The target is a MoaD/ThiS family protein from Xanthomonadaceae.

Target sequence: MDRKEDGAAASAPSLADVVVLIPSGLRRFTGQAGSVDVQAETVGQALRLISDQYPLLRTQMFAGDQQLRRFINVFLNSKDIRFLQQEQTPLRPQDVITILPAIAGG

Starting minibinder sequence: DIKLDGATITITRDEDGTINVFIIIEKNGKKIVRKIERLIKRIIKLAKKKGAPVTYLDKNTVVIRSKDLKIVIRIEKYDNGFTNVFIQIQKQ

In silico complex, binder last:
């Protein structure tokens, strides 16, 4: 049961409407979608939902034991989740998750 | 973190001294996108004028190499109107 009066984010665990931004090099695995709206509680849950929806994207982002490939970076509102709570990083409404392959080419 | 007129900027420094700049620009930040694109074009032009190798890894990613620095610049545009700019400056 949600309160309607307060625009401040509640700390209670709840699903948040967020957007996941898909880099151009991965869009052939999401039907050319560059953004995917999901409802999730944590970054890890959002990534799992997208991976379930787009199985070919999953193989590009994860190693076989569900670990993110080393060259895949995930950002929450421009902050690398490695400096937050990793997969357990909580989401708030209108958060932006960015998937970015590492840029260190030759 | 800095938020200005629909843009959020985060600058970090890795342990090896690499500087990472990540800019998220919301759809109402077209003015900021134009300014950043103009700045990047000027940086590429100056690098070419000085003979620094400029390599285009893909449509969205350019690498500039000098004797002392490797600079990676990536601009990604999304169908929801957002634009992300990622810049990495690494010592060589």
């Amino acid at each position: 049961m949600d309160r309607k009066e307060d625009g401040a984010a509640a700390s209670a665990p709840s699903l948040a409407d967020v957007v996941v931004l898909i880099p151009s090099g991965l869009r052939r695995f999401t039907g050319q979608a560059g953004s995917v709206d999901v409802q999730a509680e944590t970054v890890g849950q959002a990534l799992r939902l997208i991976s379930d929806q787009y199985p070919l994207l999953r193989t590009q982002m994860f190693a076989g034991d569900q670990q993110l490939r080393r060259f895949i970076n995930v950002f929450l509102n421009s902050k690398d989740i490695r400096f937050l709570q990793q997969e357990q990083t909580p989401l708030r409404p209108q958060d932006v998750i960015t998937i970015l392959p590492a840029i260190a080419g030759g | 973190d800095i938020k200005l007129d629909g843009a959020t900027i985060t600058i970090t420094r890795d342990e090896d001294g690499t500087i990472n700049v990540f800019i998220i620009i919301e759809k109402n930040g077209k003015k900021i996108v134009r300014k950043i694109e103009r700045l990047i074009k000027r940086i590429i032009k100056l690098a070419k004028k000085k003979g620094a190798p400029v390599t285009y890894l893909d449509k969205n990613t350019v690498v500039i190499r000098s004797k002392d620095l490797k600079i990676v610049i990536r601009i990604e545009k999304y169908d929801n109107g957002f634009t992300n700019v990622f810049i990495q400056i690494q010592k060589q």

Every structure and binding outcome described here comes from prediction, not from measurement.

## Candidate 1

Pro53→Ser alters a binder loop residue that has no lasting contact with the target. Predicted binding is essentially unchanged, and the starting design remains the running best. The serine also stays clear of the target, and binder Arg65 loses a hydrogen bond to the backbone of target Gly106 at no evident cost.

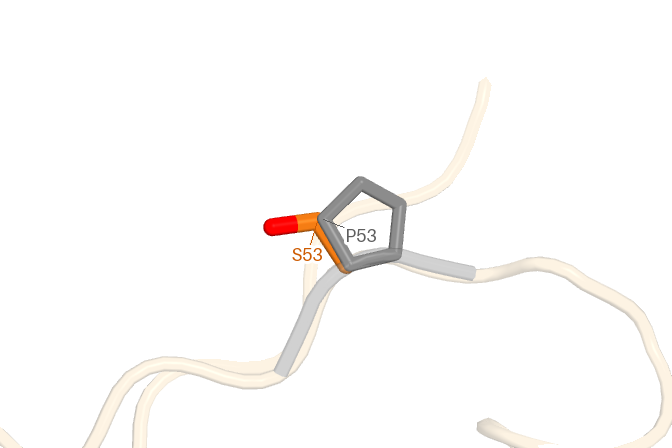
Pro53→Ser, with no target residue near enough to draw; close-ups show old side chains in gray, new ones in orange and target residues in blue. These views use one predicted model apiece and draw its polar contacts as dashes; the text follows the consensus of the predictions, so the two can differ.

## Candidate 2

Val72→Leu/Glu76→Asp/Lys77→Arg changes the binder's sixth strand. Val72 rests against target Ile103, while Glu76 contacts target Pro23, hydrogen-bonds to Ser24 and forms a salt bridge with Arg27. The backbone of binder Lys77 also bonds to that arginine. The combination is predicted to diminish binding sharply and is dropped. No reliable binding mode emerges. The shorter aspartate may fall short of glutamate's partners, but its effect is not isolated.

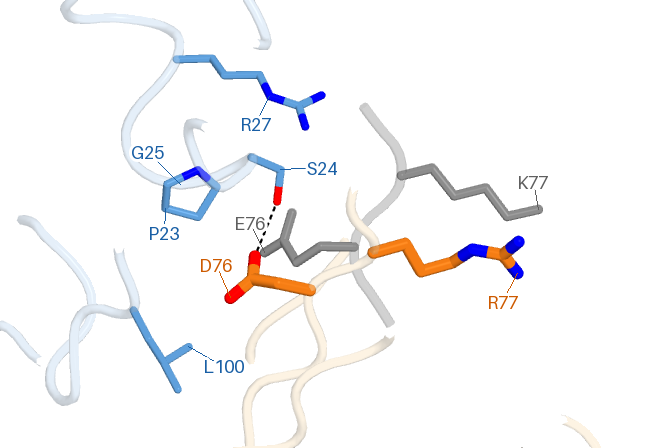
Glu76→Asp/Lys77→Arg near target Pro23, Ser24 and Arg27.

## Candidate 3

In Phe22→Tyr/Leu57→Asn/Phe82→Leu, all three binder positions lie in strands. Phe22 meets target Phe75, Ser78 and Thr98, Leu57 grazes Ile103, and Phe82 covers Leu21 and Val96. This set is predicted to destabilize the complex severely and is discarded. The binder's placement becomes uncertain, possibly because several hydrophobic contacts are disturbed at once.

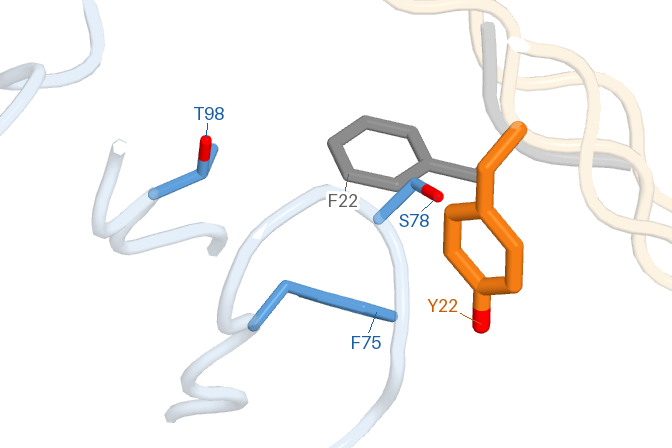
Phe22→Tyr, overlaid on the earlier design's pose, near target Phe75, Ser78 and Thr98.

## Candidate 4

Phe86→Leu replaces a ring on the binder's seventh strand that lies against target Leu100. It is predicted to diminish binding, so phenylalanine stays. Leucine only brushes Leu100, suggesting that this hydrophobic patch needs the ring's reach.

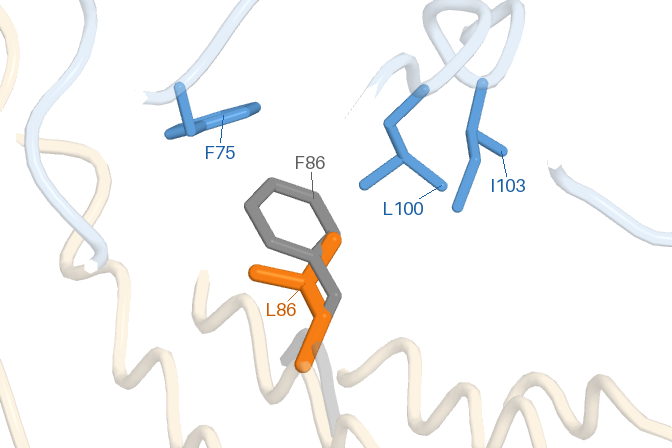
Phe86→Leu beside target Phe75, Leu100 and Ile103.

## Candidate 5

Ile24→Leu reshapes a residue on the binder's third strand that contacts target Asn77 and Ser78. The substitution is predicted to boost binding and gives a new running best. Leucine keeps Asn77 but trades Ser78 for target Val96, while binder Thr8 now meets Ser78. Branching farther from the backbone probably lets leucine reach a more hydrophobic partner.

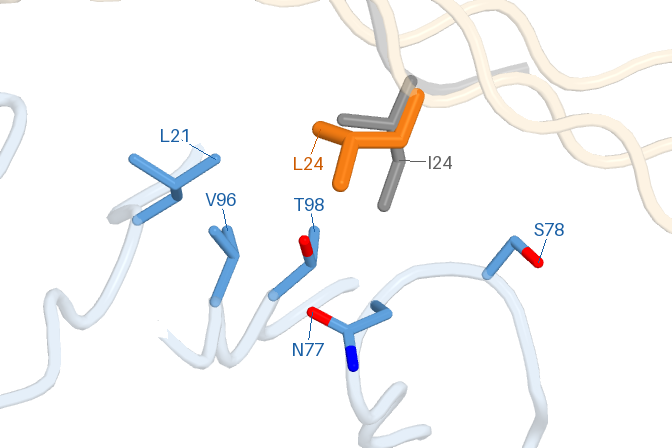
Ile24→Leu among target Asn77, Ser78 and Val96.

## Candidate 6

Lys70→Tyr sits on the binder's sixth strand, where lysine skims the target's tail at Ala104, Gly105 and Gly106. The complex is predicted to be about as stable as before, and lysine is retained. Tyrosine settles against Gly105, but a probably flexible glycine tail offers little surface to bury.

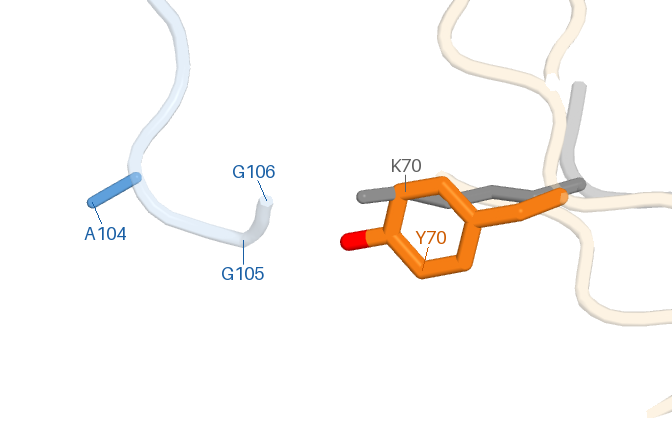
Lys70→Tyr beside target Ala104, Gly105 and Gly106.

## Candidate 7

Phe22→Trp enlarges the binder ring facing target Phe75, Ser78 and Thr98. This is predicted to destabilize the complex greatly and is not kept. Tryptophan touches the same residues, but binder Thr8 loses target Ser78. Crowding is plausible, although the contacts alone do not explain so large an effect.

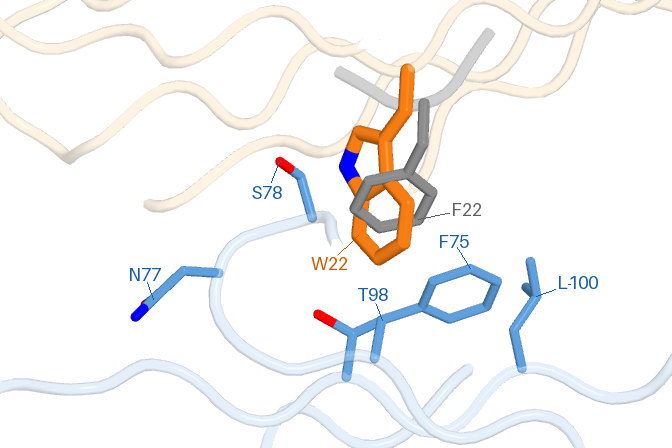
Phe22→Trp near target Phe75, Ser78 and Thr98.

## Candidate 8

Arg74→Val shortens a side chain on the binder's sixth strand that lies along target Leu100 and Ile103 and hydrogen-bonds to the Pro101 backbone. Predicted binding holds steady, as does the running best. Valine keeps only the Ile103 contact, so arginine's charge and hydrogen bond appear dispensable.

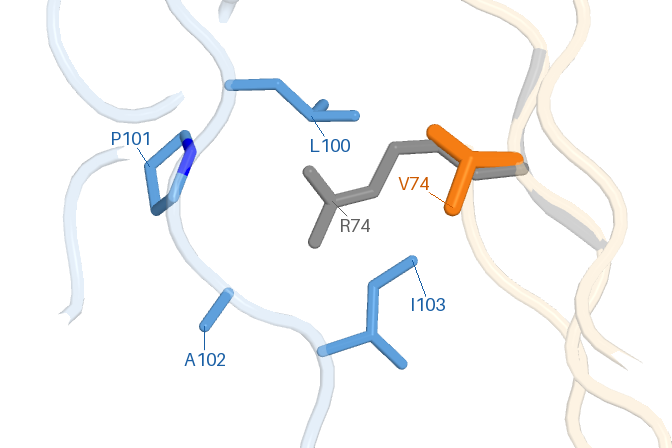
Arg74→Val near target Leu100, Pro101 and Ile103.

## Candidate 9

Arg74→Ser/Asn80→Val/Phe86→Leu revisits two binder residues that now both contact target Leu100 and Ile103, and changes a loop asparagine resting on target Ser35. The trio is predicted to diminish binding greatly and is set aside. Ser74 only grazes Ile103, Leu86 holds Leu100 alone, and Val80 still meets Ser35. Binder Phe22 gains target Leu100, but binder Asp79 loses its bond to the Ser35 backbone. Uncovering Ile103 may compound the cost already seen for Phe86→Leu, though the loop change could also contribute.

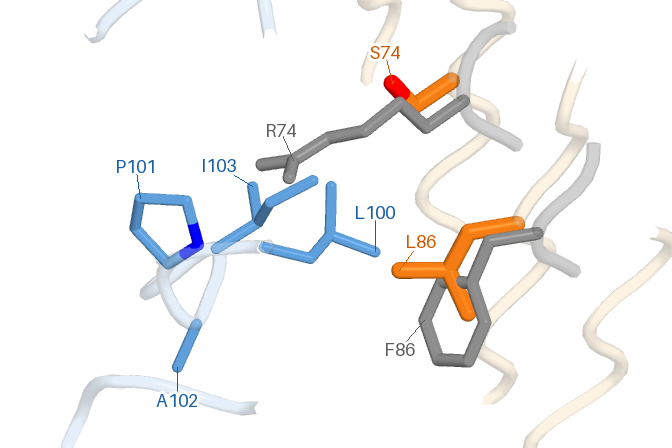
Arg74→Ser/Phe86→Leu around target Leu100, Pro101 and Ile103.

## Candidate 10

Asn80→Tyr puts a ring in the binder loop that abuts target Ser35. On its own, it is predicted to destabilize the complex severely, so asparagine remains. The binder no longer docks in a dependable way. The turn may need asparagine's backbone preferences, or may lack room for tyrosine.

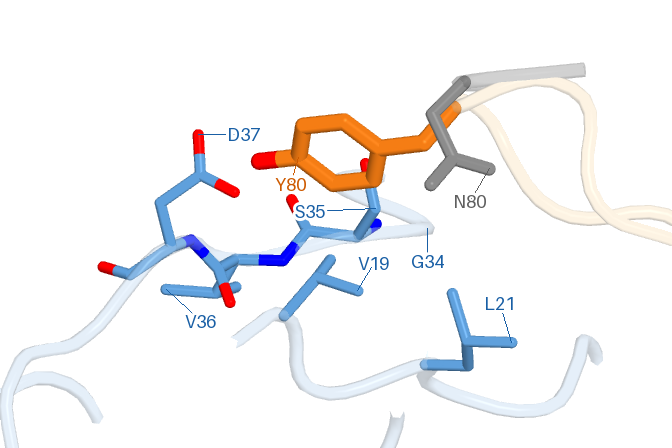
Asn80→Tyr, overlaid on the earlier design's pose, near target Val19, Gly34 and Ser35.

## Candidate 11

Tyr78→Phe removes the hydroxyl from a ring on the binder's sixth strand that contacts target Leu21 and Ile22. The change is predicted to diminish binding and is not adopted. Phenylalanine keeps both partners, so the hydroxyl seems to matter in a way the contacts do not reveal.

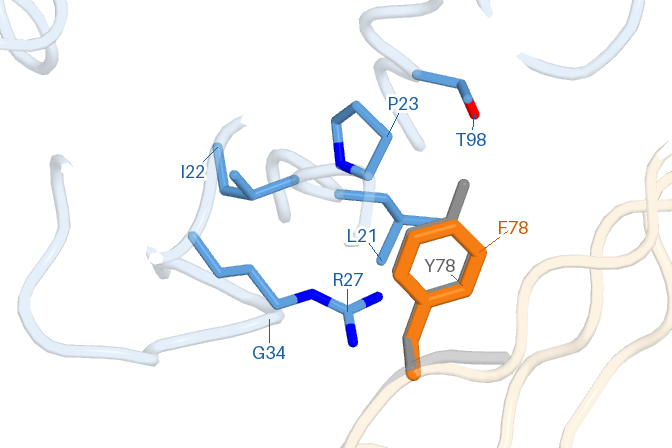
Tyr78→Phe beside target Leu21 and Ile22.

## Candidate 12

Arg65→Leu/Lys70→Glu/Tyr78→Ala changes that same tyrosine and two binder residues at the target's tail, where Arg65 meets Gly106 and Lys70 makes glancing contact. Together they are predicted to destabilize the complex markedly, and the running best stands. Leu65 and Glu70 disengage, Ala78 only skims target Leu21, Arg27 and Gly34, and binder Arg74 loses its bond to target Pro101. Removing the ring is a likely cause, though it is not tested alone.

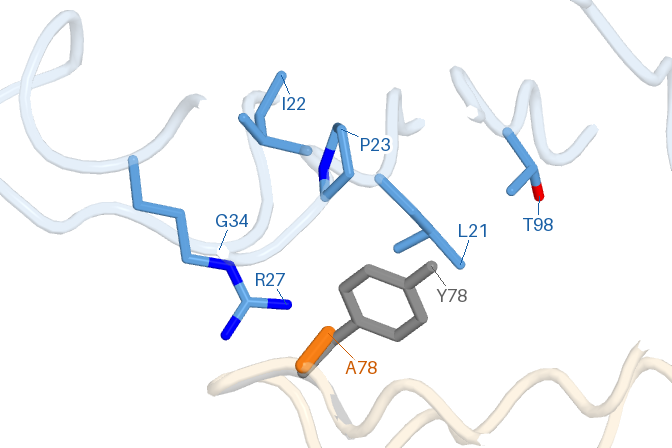
Tyr78→Ala near target Leu21, Ile22, Arg27 and Gly34.

## Candidate 13

Asp1→Glu lengthens the binder's first residue, which lies against target Lys79 and forms a salt bridge with it. The substitution is predicted to diminish binding, and aspartate is kept. Glutamate loses the bridge and only brushes target Ser78 and Lys79, suggesting that the charge's position matters as well as its sign.

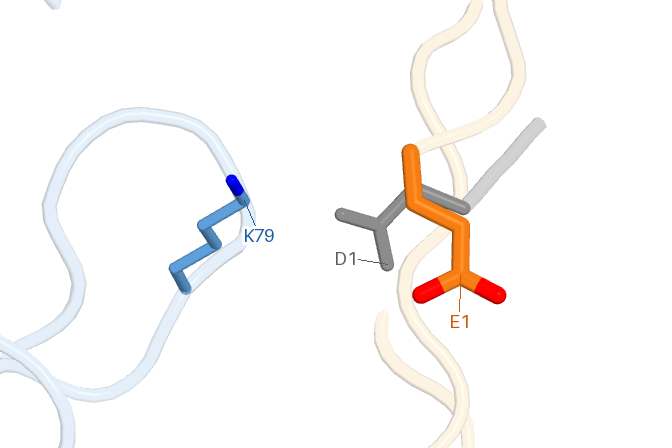
Asp1→Glu beside target Lys79.

## Candidate 14

Phe22→Met puts a flexible chain in place of the binder ring contacting target Phe75, Ser78 and Thr98. It is predicted to stabilize the complex, and this candidate becomes the running best. Methionine keeps Phe75 and Ser78 while releasing Thr98. Given the tryptophan result, a slim, adaptable hydrophobic group probably fits better here than a bulky one.

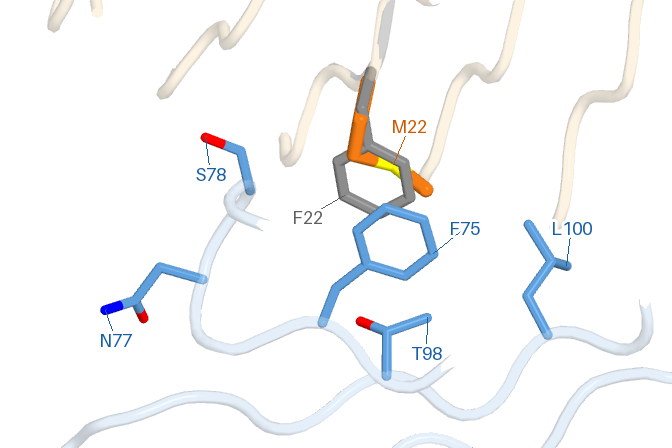
Phe22→Met near target Phe75, Ser78 and Thr98.

## Candidate 15

Leu24→Ala trims the binder side chain that meets target Asn77 and Val96. This is predicted to diminish binding, so leucine stays. Alanine loses both partners and merely grazes target Ser78, probably leaving a gap. Binder Lys70 also loses a hydrogen bond to the backbone of target Gly105.

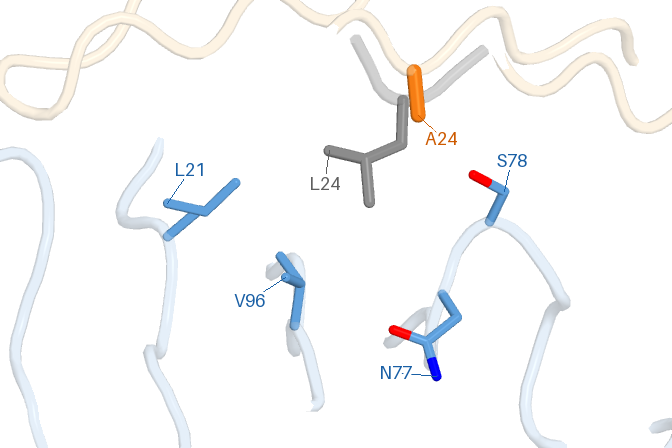
Leu24→Ala among target Asn77, Ser78 and Val96.

## Candidate 16

Thr10→Gly/Phe82→Tyr/Asn84→Thr changes three binder strand residues. Thr10 hydrogen-bonds to target Ser78 and touches Lys79, Phe82 covers Leu21 and Val96, and Asn84 bonds to Thr98. The combination is predicted to boost binding and is carried forward as the running best. Gly10 bonds to target Ser78 through its backbone, and binder Asp1 gains a bond to that serine. Tyr82 preserves the ring's contacts, while Thr84 only brushes target Leu21 and Thr98. Glycine may let the chains approach more closely, but no single substitution can be credited.

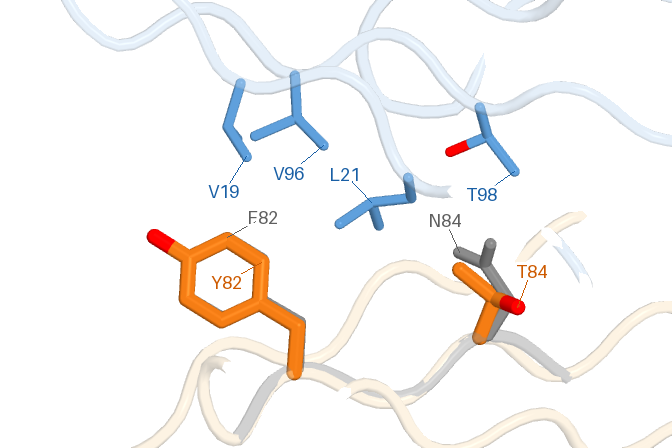
Phe82→Tyr/Asn84→Thr near target Leu21, Val96 and Thr98.

## Candidate 17

Arg65→Trp replaces a residue on the binder's fifth strand that now just reaches target Gly105. Predicted binding is much the same, and arginine is retained. Tryptophan makes no persistent target contact, consistent with a peripheral position.

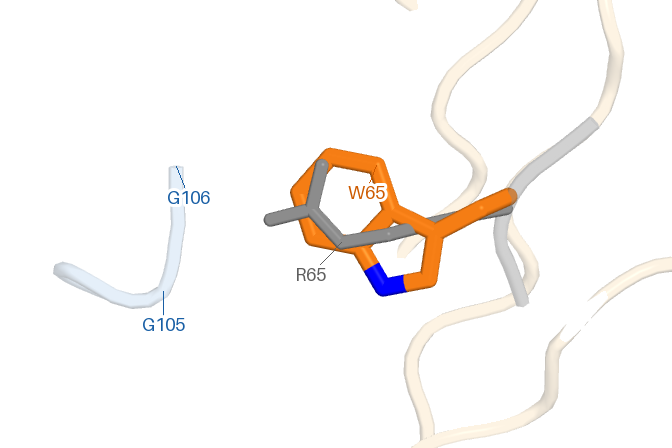
Arg65→Trp near target Gly105 and Gly106.

## Final design and target preferences

The overall best is candidate 16, carrying Thr10→Gly/Phe22→Met/Ile24→Leu/Phe82→Tyr/Asn84→Thr. It is predicted to bind far better than the starting design, with a confidently modelled interface.

Final sequence: DIKLDGATIGITRDEDGTINVMILIEKNGKKIVRKIERLIKRIIKLAKKKGAPVTYLDKNTVVIRSKDLKIVIRIEKYDNGYTTVFIQIQKQ

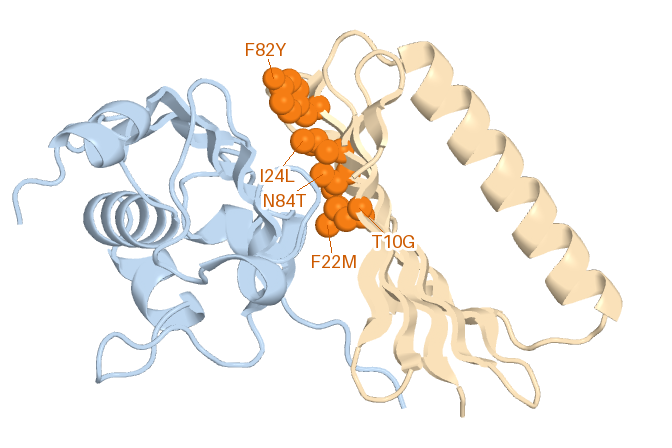
The final complex, with the target in pale blue, the binder in pale orange and side chains that differ from the start as orange spheres.

The predictions favor well-fitted hydrophobic side chains across the target's strands: binder Met22 against target Phe75, Leu24 against Val96, Phe86 against Leu100 and Ile103, and Tyr78 against Leu21 and Ile22. A ring at binder position 82 covers target Leu21 and Val96 in every running best.

Polar contacts flank this surface. Binder Glu76 engages target Ser24 and Arg27, binder Asp79 bonds to target Gly34 and Ser35, and binder Asp1 and Gly10 bond to target Ser78. Of these, only Asp1 is tested alone, and the shorter acid is preferred.

The predictions argue against tryptophan at binder position 22, tyrosine at 80, alanine at 24, leucine at 86 and removal of the Tyr78 hydroxyl. Position 74 tolerates valine, and larger rings at 65 or 70, facing the target's glycine tail, bring no predicted gain.